The target was uteroglobin from Microchiroptera.

Target sequence: MKLALSLLLVTLALCCSDANAKTCPALQNEARAFLLDIKPLFHSILKTFPAPEPAYHSTMAVKYCVDRMSFSNRHKIYDVVEAIVDKCNE

Starting binder sequence: PSFKDLIKLLATLLDIIFIFATDDDDEDVKEEVAEFTESSQEKVMENPDMSDDEIEKIVKEGNKGILSSDGEELSKAMLKAYRELKKAAQ

Modelled complex:
Amino acid sequence: MKLALSLLLVTLALCCSDANAKTCPALQNEARAFLLDIKPLFHSILKTFPAPEPAYHSTMAVKYCVDRMSFSNRHKIYDVVEAIVDKCNE
Amino acid sequence: PSFKDLIKLLATLLDIIFIFATDDDDEDVKEEVAEFTESSQEKVMENPDMSDDEIEKIVKEGNKGILSSDGEELSKAMLKAYRELKKAAQ
């Protein structure tokens, strides 16, 4: 488990490097919206991203399922994302 | 942000969310969840026209009781969203 999480963190850090350091804050904002923001706010953010309607619908279905998780667990996941973004920005 | 960036974000969040969705600290169970997640994503990648029923069957047959009820529903929703985003990227 700790090994699998560590590999995931390294993979995300490499993606941030590949995607240029200036794109990491945008990804952090999208992750925050997905994990922590209320559904109408997330939907508004999602609509700024050009995609076919089925993609929006499927992503909102995921948001409904994510919101079933306790806030504590969702916050823990976001803390991991924030740590990864901090590494990308070093 | 582009479709490519959204796909990378969703794939990364899926891996992290599946780990937390188990709510189990057993390292063997978490490795099994990671293998399930990777195998399921590969199946959807190979056949992006896969039906909702086929995705649900993959989750039910691959789960073997390692995911909670909420984790199972989240797995289904995320694989469906992954499928739609891959279709939109083509």

All structures and binding effects described here were predicted by computation, and none was measured.

Trial 1 made the change L10H in helix 1 of the binder, where Leu10 had no consistent contact with the target. Predicted affinity was essentially unaltered, and the starting design remained the current lead. His10 lay against target Glu30 and hydrogen-bonded to it, but binder Glu27 lost its hydrogen bond to the backbone of target Met1. The two effects may have cancelled.

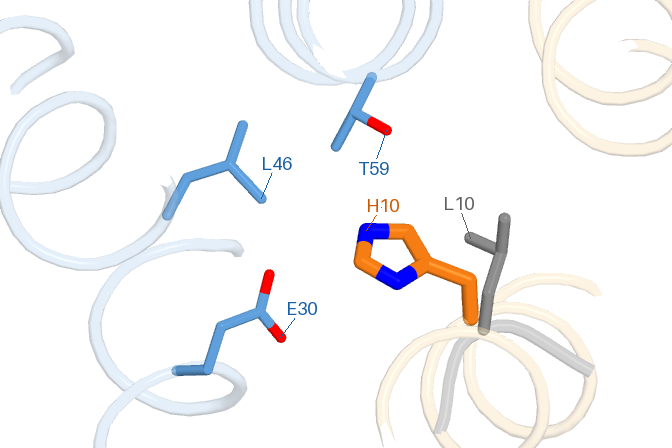
L10H near target Glu30, Leu46 and Thr59, with the old side chain in gray, the new one in orange and target residues in blue. Only one of the repeated predictions is pictured each time, with dashes for its possible hydrogen bonds; some don't hold up in repeat predictions, and the text doesn't count them.

Trial 2 combined L6M, T12I and L13V in helix 1. Leu6 had touched target Phe49 and Leu13 target Phe34, while Thr12 had no regular partner. Introducing the three left predicted affinity about the same, and they were not kept. Met6 added target Leu27, Ile12 reached target Cys15 and Val13 added target Val81. These nonpolar exchanges apparently rearranged the packing without improving it.

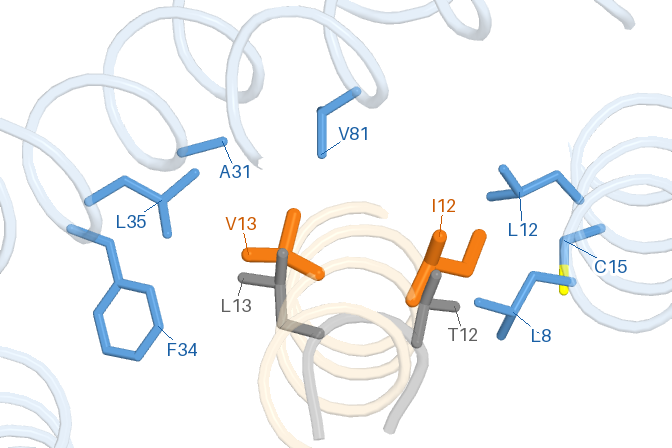
L13V and T12I near target Cys15, Phe34 and Val81.

Trial 3 tested T12E alone, putting a negative charge in place of the unengaged Thr12. The change was computed to have no real effect on binding, and the current lead stood. The variant could not be placed reliably on the target, so its contacts offered no explanation.

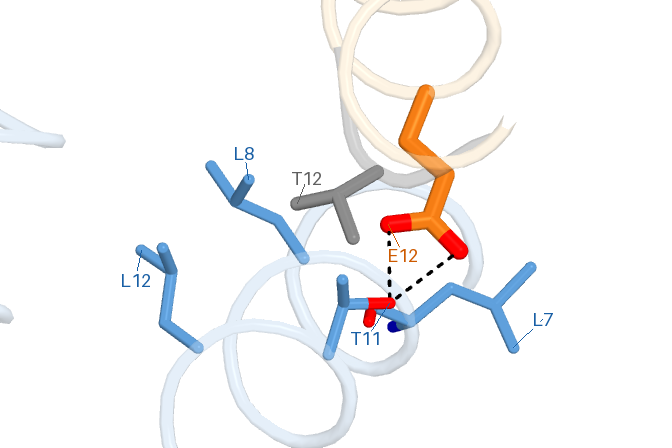
T12E near target Leu7, Leu8, Thr11 and Leu12.

Trial 4 made I17L in helix 1, where Ile17 had rested on target Met69. The predicted outcome was no real difference in binding, and the change was set aside. The binder shifted, leaving Leu17 without a steady partner. The contacts did not show why this cost so little.

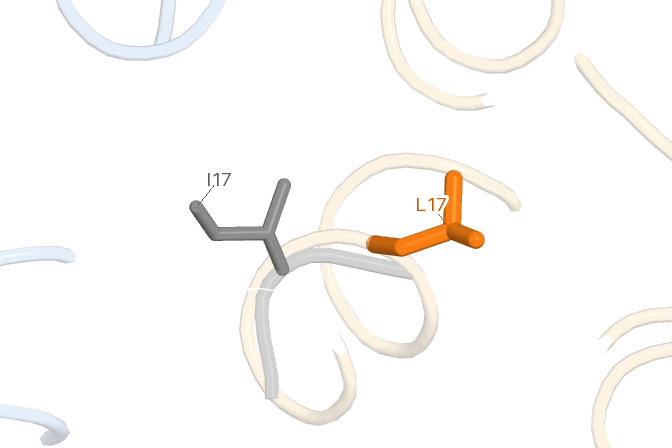
I17L with the old binder laid onto the new pose and no target residue close enough to draw.

Trial 5 paired L10H with K76I in helix 4; neither original residue had steadily touched the target. The variant was predicted to bind more avidly than the current lead and replaced it. The binder settled into a different position, with His10 hydrogen-bonded to target Glu30 and packed against target Phe34 and Phe42, while binder Phe3 gained target Leu46 and Tyr56. Histidine's polar ring plausibly suited a site with both acidic and aromatic residues. However, L10H alone had been neutral, so the gain seemed to require K76I, although Ile76 made no lasting contact that would explain why.

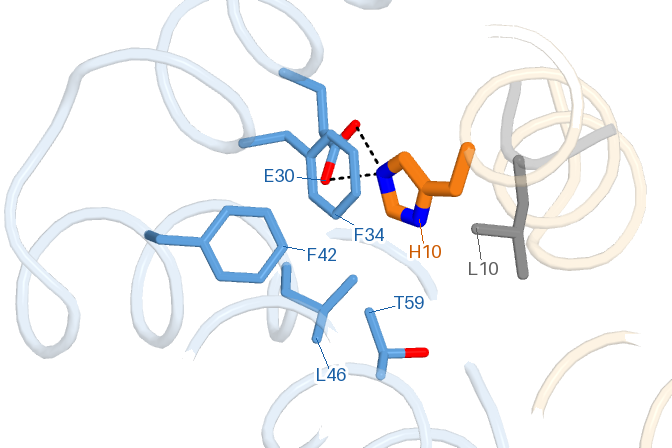
L10H near target Glu30, Phe34 and Phe42.

Trial 6 made L9Y in helix 1, where Leu9 had only grazed target Leu8, Thr11, Leu12, Leu27 and Ala31. Modelled target engagement was reduced, and the change was dropped. Tyr9 packed against target Leu27, Glu30 and Ala31 and hydrogen-bonded to the Ala31 backbone, and binder Lys8 formed a salt bridge with target Asp18. Yet the binder moved, and its Phe3 lost target Leu46, Ala55 and Tyr56. Accommodating the bulky ring probably cost more packing than the new polar contacts repaid.

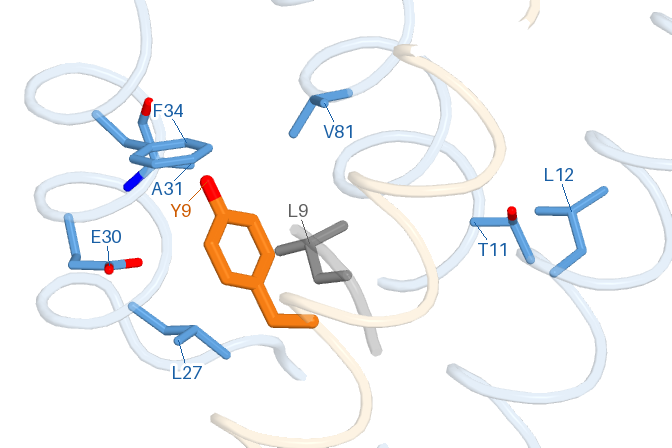
L9Y near target Leu27, Glu30 and Ala31.

Trial 7 made F20L toward the end of helix 1, where Phe20 had touched target Met1, Asn73, Lys76 and Ile77. Predicted affinity improved, and the change was carried forward. Leu20 retained only target Asn73 and Ile77. Added contact therefore did not explain the gain; a smaller aliphatic side chain may simply have fitted more easily than the rigid ring.

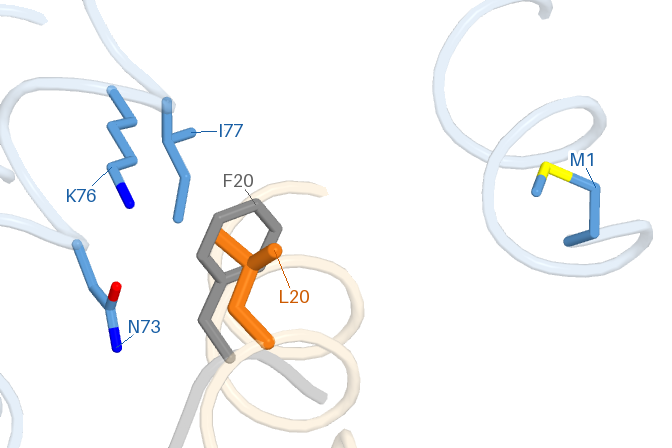
F20L near target Met1, Asn73, Lys76 and Ile77.

Trial 8 tested L6M alone, with Leu6 now lying against target Glu30 and Phe49. Introducing it greatly decreased predicted affinity, and leucine was retained. Met6 kept both partners and added target Leu46, while binder Leu9 lost target Ala31. These small differences did not account for so large a loss. Methionine's flexibility may have carried a cost, but its tolerance in trial 2 suggested that this depended on the surrounding sequence or pose.

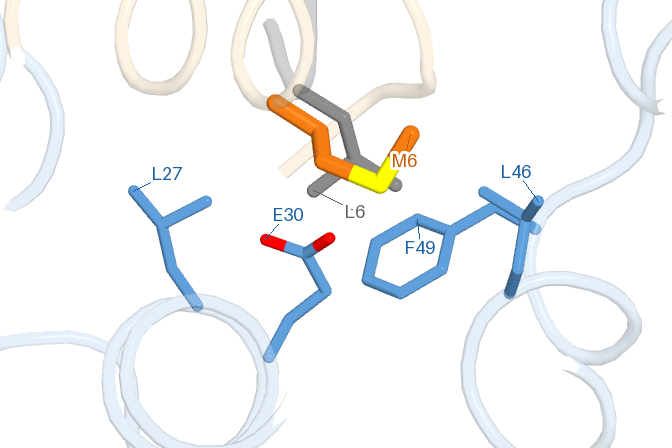
L6M near target Glu30, Leu46 and Phe49.

Trial 9 made L14V in helix 1, where Leu14 had contacted target Val62. The change was computed to be favorable for binding and entered the current lead. Val14 touched target Phe34 instead, binder His10 picked up target Phe42, and binder Asp70 formed a salt bridge with target Arg68, although some packing was lost elsewhere. The shorter side chain may have let helices 1 and 4 seat better.

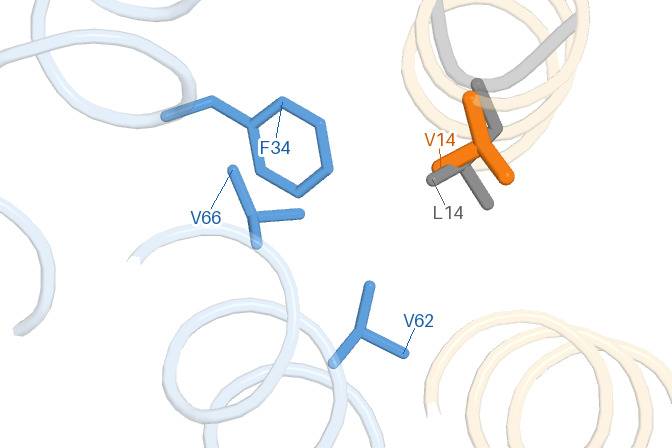
L14V near target Phe34, Val62 and Val66.

Trial 10 made A34V in helix 2, where Ala34 had only brushed target Leu3. The outcome was a predicted gain in binding, and the change was kept. Val34 packed against target Leu7, and binder Glu84 gained target Pro54. Valine's extra methyl groups probably reached a leucine-rich surface near the target's N terminus that alanine was too short to cover.

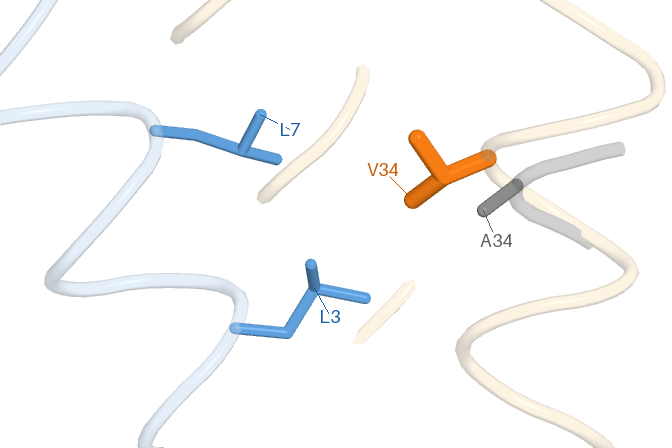
A34V near target Leu3 and Leu7.

Trial 11 made I17V, at a point when Ile17 touched target Val66, Met69 and Ile77. The variant was predicted to bind far less avidly than the current lead and was discarded. Val17 kept target Met69 and Ile77 but no longer reached Val66. Being one carbon smaller, it probably left this largely hydrophobic site underfilled.

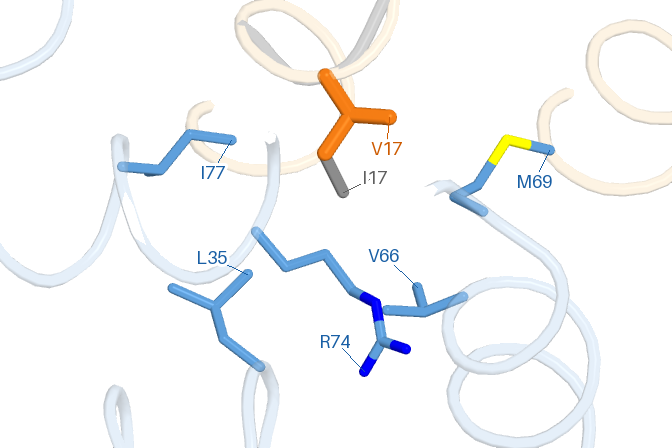
I17V near target Val66, Met69 and Ile77.

Trial 12 combined L6G and T12E with E84T in helix 4. Leu6 had touched target Glu30 and Phe49, and Glu84 target Pro54 and Ser58. Thr12 by now lay against target Leu7, Leu8 and Thr11, with a hydrogen bond to Thr11. Modelled target engagement fell sharply, and the current lead stood. No dependable pose emerged, and no single change could be blamed. Glycine was a plausible contributor, since it removes a packing side chain and tends to destabilize helices.

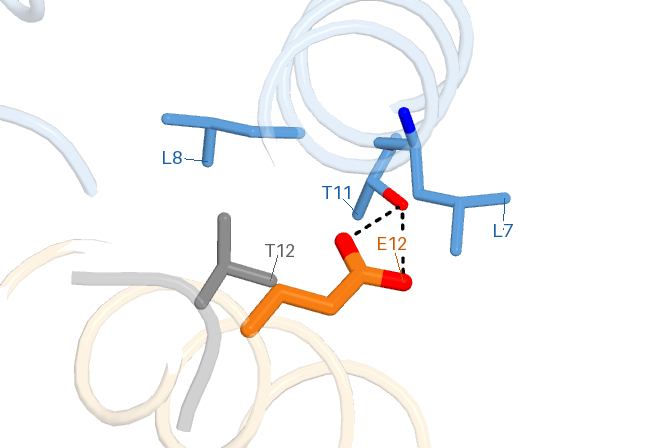
T12E near target Leu7, Leu8 and Thr11.

Trial 13 made L9V, where Leu9 had been resting on target Thr11. Predicted affinity was about the same, and leucine stayed. Val9 kept that contact and also touched target Leu27. Together with trial 6, this suggested that the position accepted modest aliphatic side chains more readily than a large aromatic one.

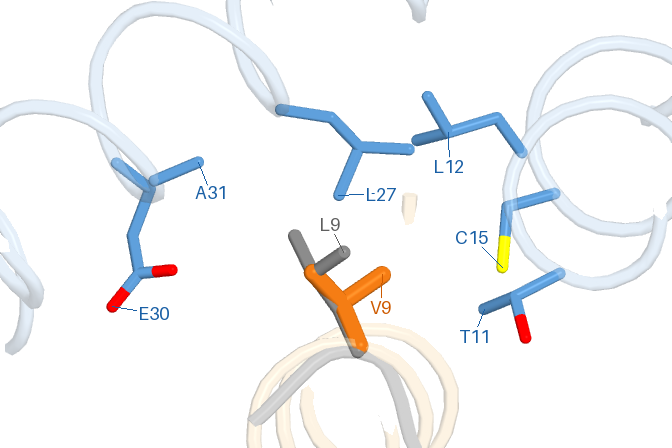
L9V near target Thr11 and Leu27.

Trial 14 combined D5P, H10L and V14L in helix 1. Asp5 had touched target Cys15, His10 target Glu30, Phe34 and Phe42, and Val14 target Phe34. Introducing the set greatly decreased predicted affinity, and it was rejected. The binder shifted and Pro5 met target Phe49, but Leu10 and Leu14 had no steady partners, and the hydrogen bond to target Glu30 was gone. Losing the contacts around target Phe34 probably mattered, and proline may have distorted the helix, but the effects were not separated.

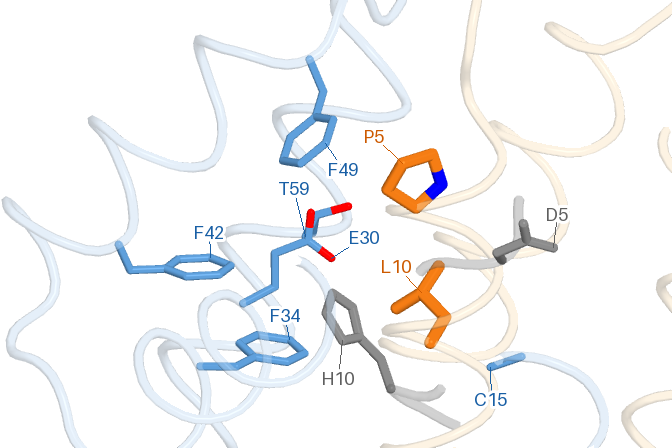
H10L and D5P near target Cys15, Glu30, Phe34 and Phe49.

Trial 15 combined T12E and I17L with V33I in helix 2. Thr12 had touched target Leu7, Leu8 and Thr11, and Ile17 target Val66, Met69 and Ile77, while Val33 had no consistent contact. The combination was computed to be favorable for binding and became the current lead. Glu12 kept target Leu7 and the hydrogen bond to target Thr11, Leu17 lay among target Met69, Asn73, Arg74 and Ile77, and Ile33 stayed unengaged. Unlike valine, leucine preserved the bulk at position 17, which may have mattered more than reaching target Val66. T12E and I17L had each been neutral in the starting design, and none of the three could be credited individually.

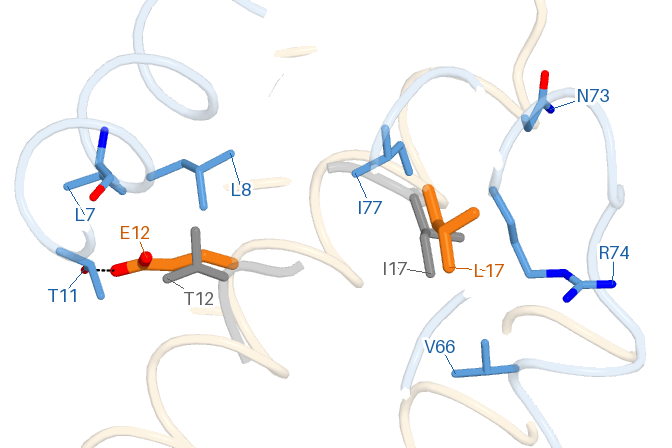
I17L and T12E near target Leu7, Thr11, Asn73, Arg74 and Ile77.

Trial 16 combined L20M with L74K and A88E in helix 4. Leu20 had touched target Met1, Asn73 and Ile77, Leu74 target Cys65, Val66 and Met69, and Ala88 target Pro52. The outcome was a large predicted loss of binding, and none was kept. The pose was too uncertain to assign contacts. Placing charges against nonpolar surfaces, especially at binder position 74, was a plausible cause, though it was not isolated.

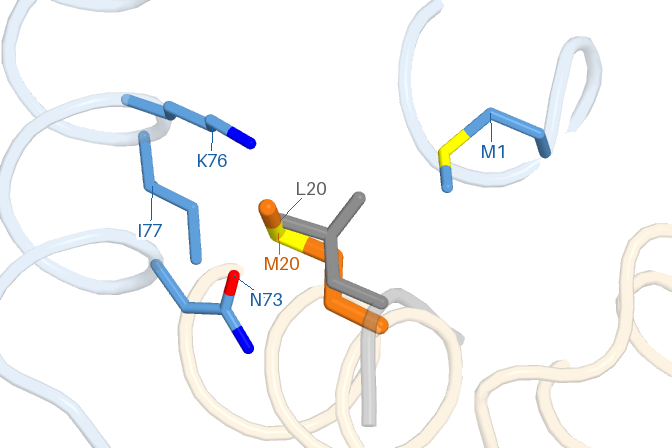
L20M near target Met1, Asn73 and Ile77.

Trial 17 made L6I, where Leu6 still contacted target Glu30 and Phe49. The variant was expected to bind about as well as the current lead and was not adopted. Ile6 kept both partners, and binder Leu9 regained target Ala31. A branched side chain of the same size apparently served equally well.

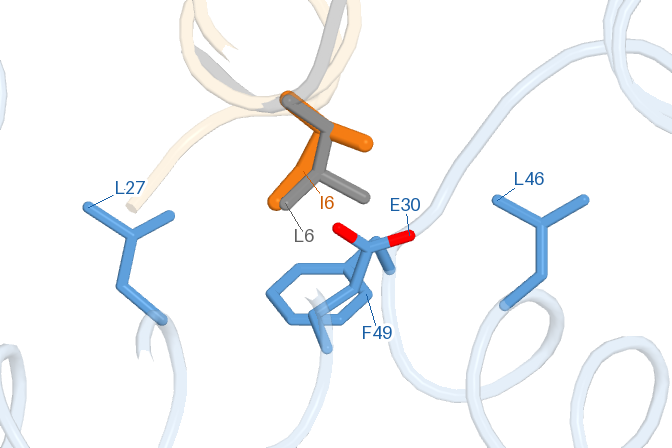
L6I near target Glu30 and Phe49.

Trial 18 made I16L in helix 1, where Ile16 had touched target Ala4, Leu8 and Ile77. Modelled target engagement was comparable, and the current lead was retained. Leu16 exchanged target Leu8 for Leu5 and kept the other partners, probably an even trade of hydrophobic contacts.

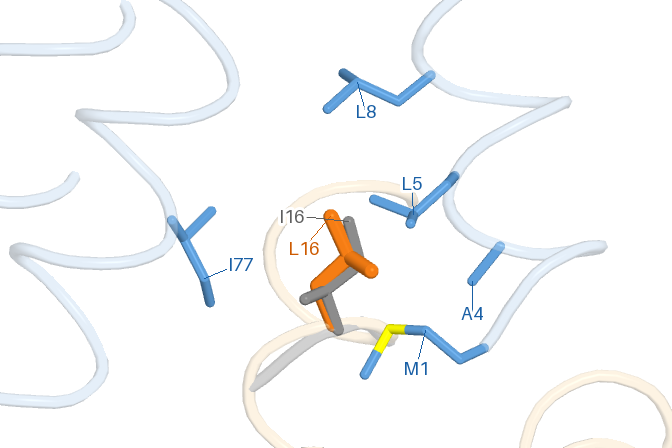
I16L near target Ala4, Leu5, Leu8 and Ile77.

The best design overall came from trial 15 and carried L10H, T12E, L14V, I17L, F20L, V33I, A34V and K76I. It was predicted to bind far better than the starting design, and its interface was modelled with confidence.

Final binder sequence: PSFKDLIKLHAELVDILFILATDDDDEDVKEEIVEFTESSQEKVMENPDMSDDEIEKIVKEGNKGILSSDGEELSIAMLKAYRELKKAAQ

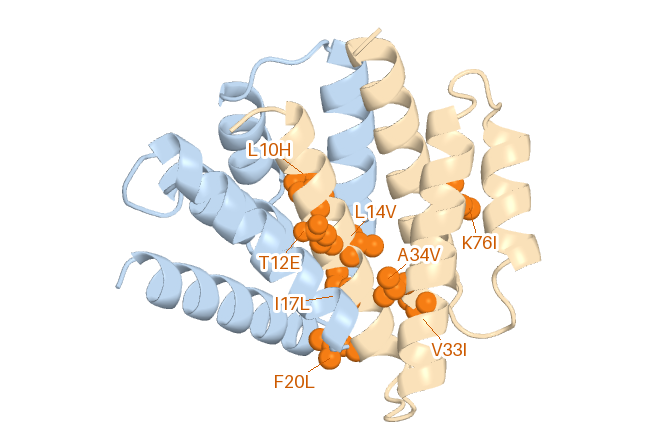
The final complex, with the target in pale blue, the binder in pale orange and side chains that differ from the start as orange spheres.

Overall, the predictions favored a mostly hydrophobic face on binder helix 1, supported by helices 2 and 4. In helix 1, Phe3 covered target Leu46 and Tyr56, leucine or isoleucine at position 6 met target Phe49, and Leu13 and the compact Val14 lay against target Phe34. Around target Ile77, the preference was for leucine or isoleucine at binder positions 16 and 17, and for leucine over phenylalanine at 20. Polar residues fitted where they had hydrogen-bond partners: histidine at 10, adopted together with Ile76, for target Glu30, and threonine or glutamate at 12 for target Thr11. In helix 2, valine was favored over alanine at 34, beside target Leu3 and Leu7. Helix 4 laid nonpolar Leu74, Ala77 and Met78 along the target surface from Val62 to Met69, while its Asp70 and Glu73 formed salt bridges with target Arg68.

The predictions disfavored tyrosine at binder position 9, valine at 17 and, when tested alone, methionine at 6. They also disfavored combinations that put glycine or proline early in helix 1, removed His10, or placed charges at 74 and 88. Side-chain size and shape appeared to matter more than added contacts, and a change that was neutral in one design could behave differently in another.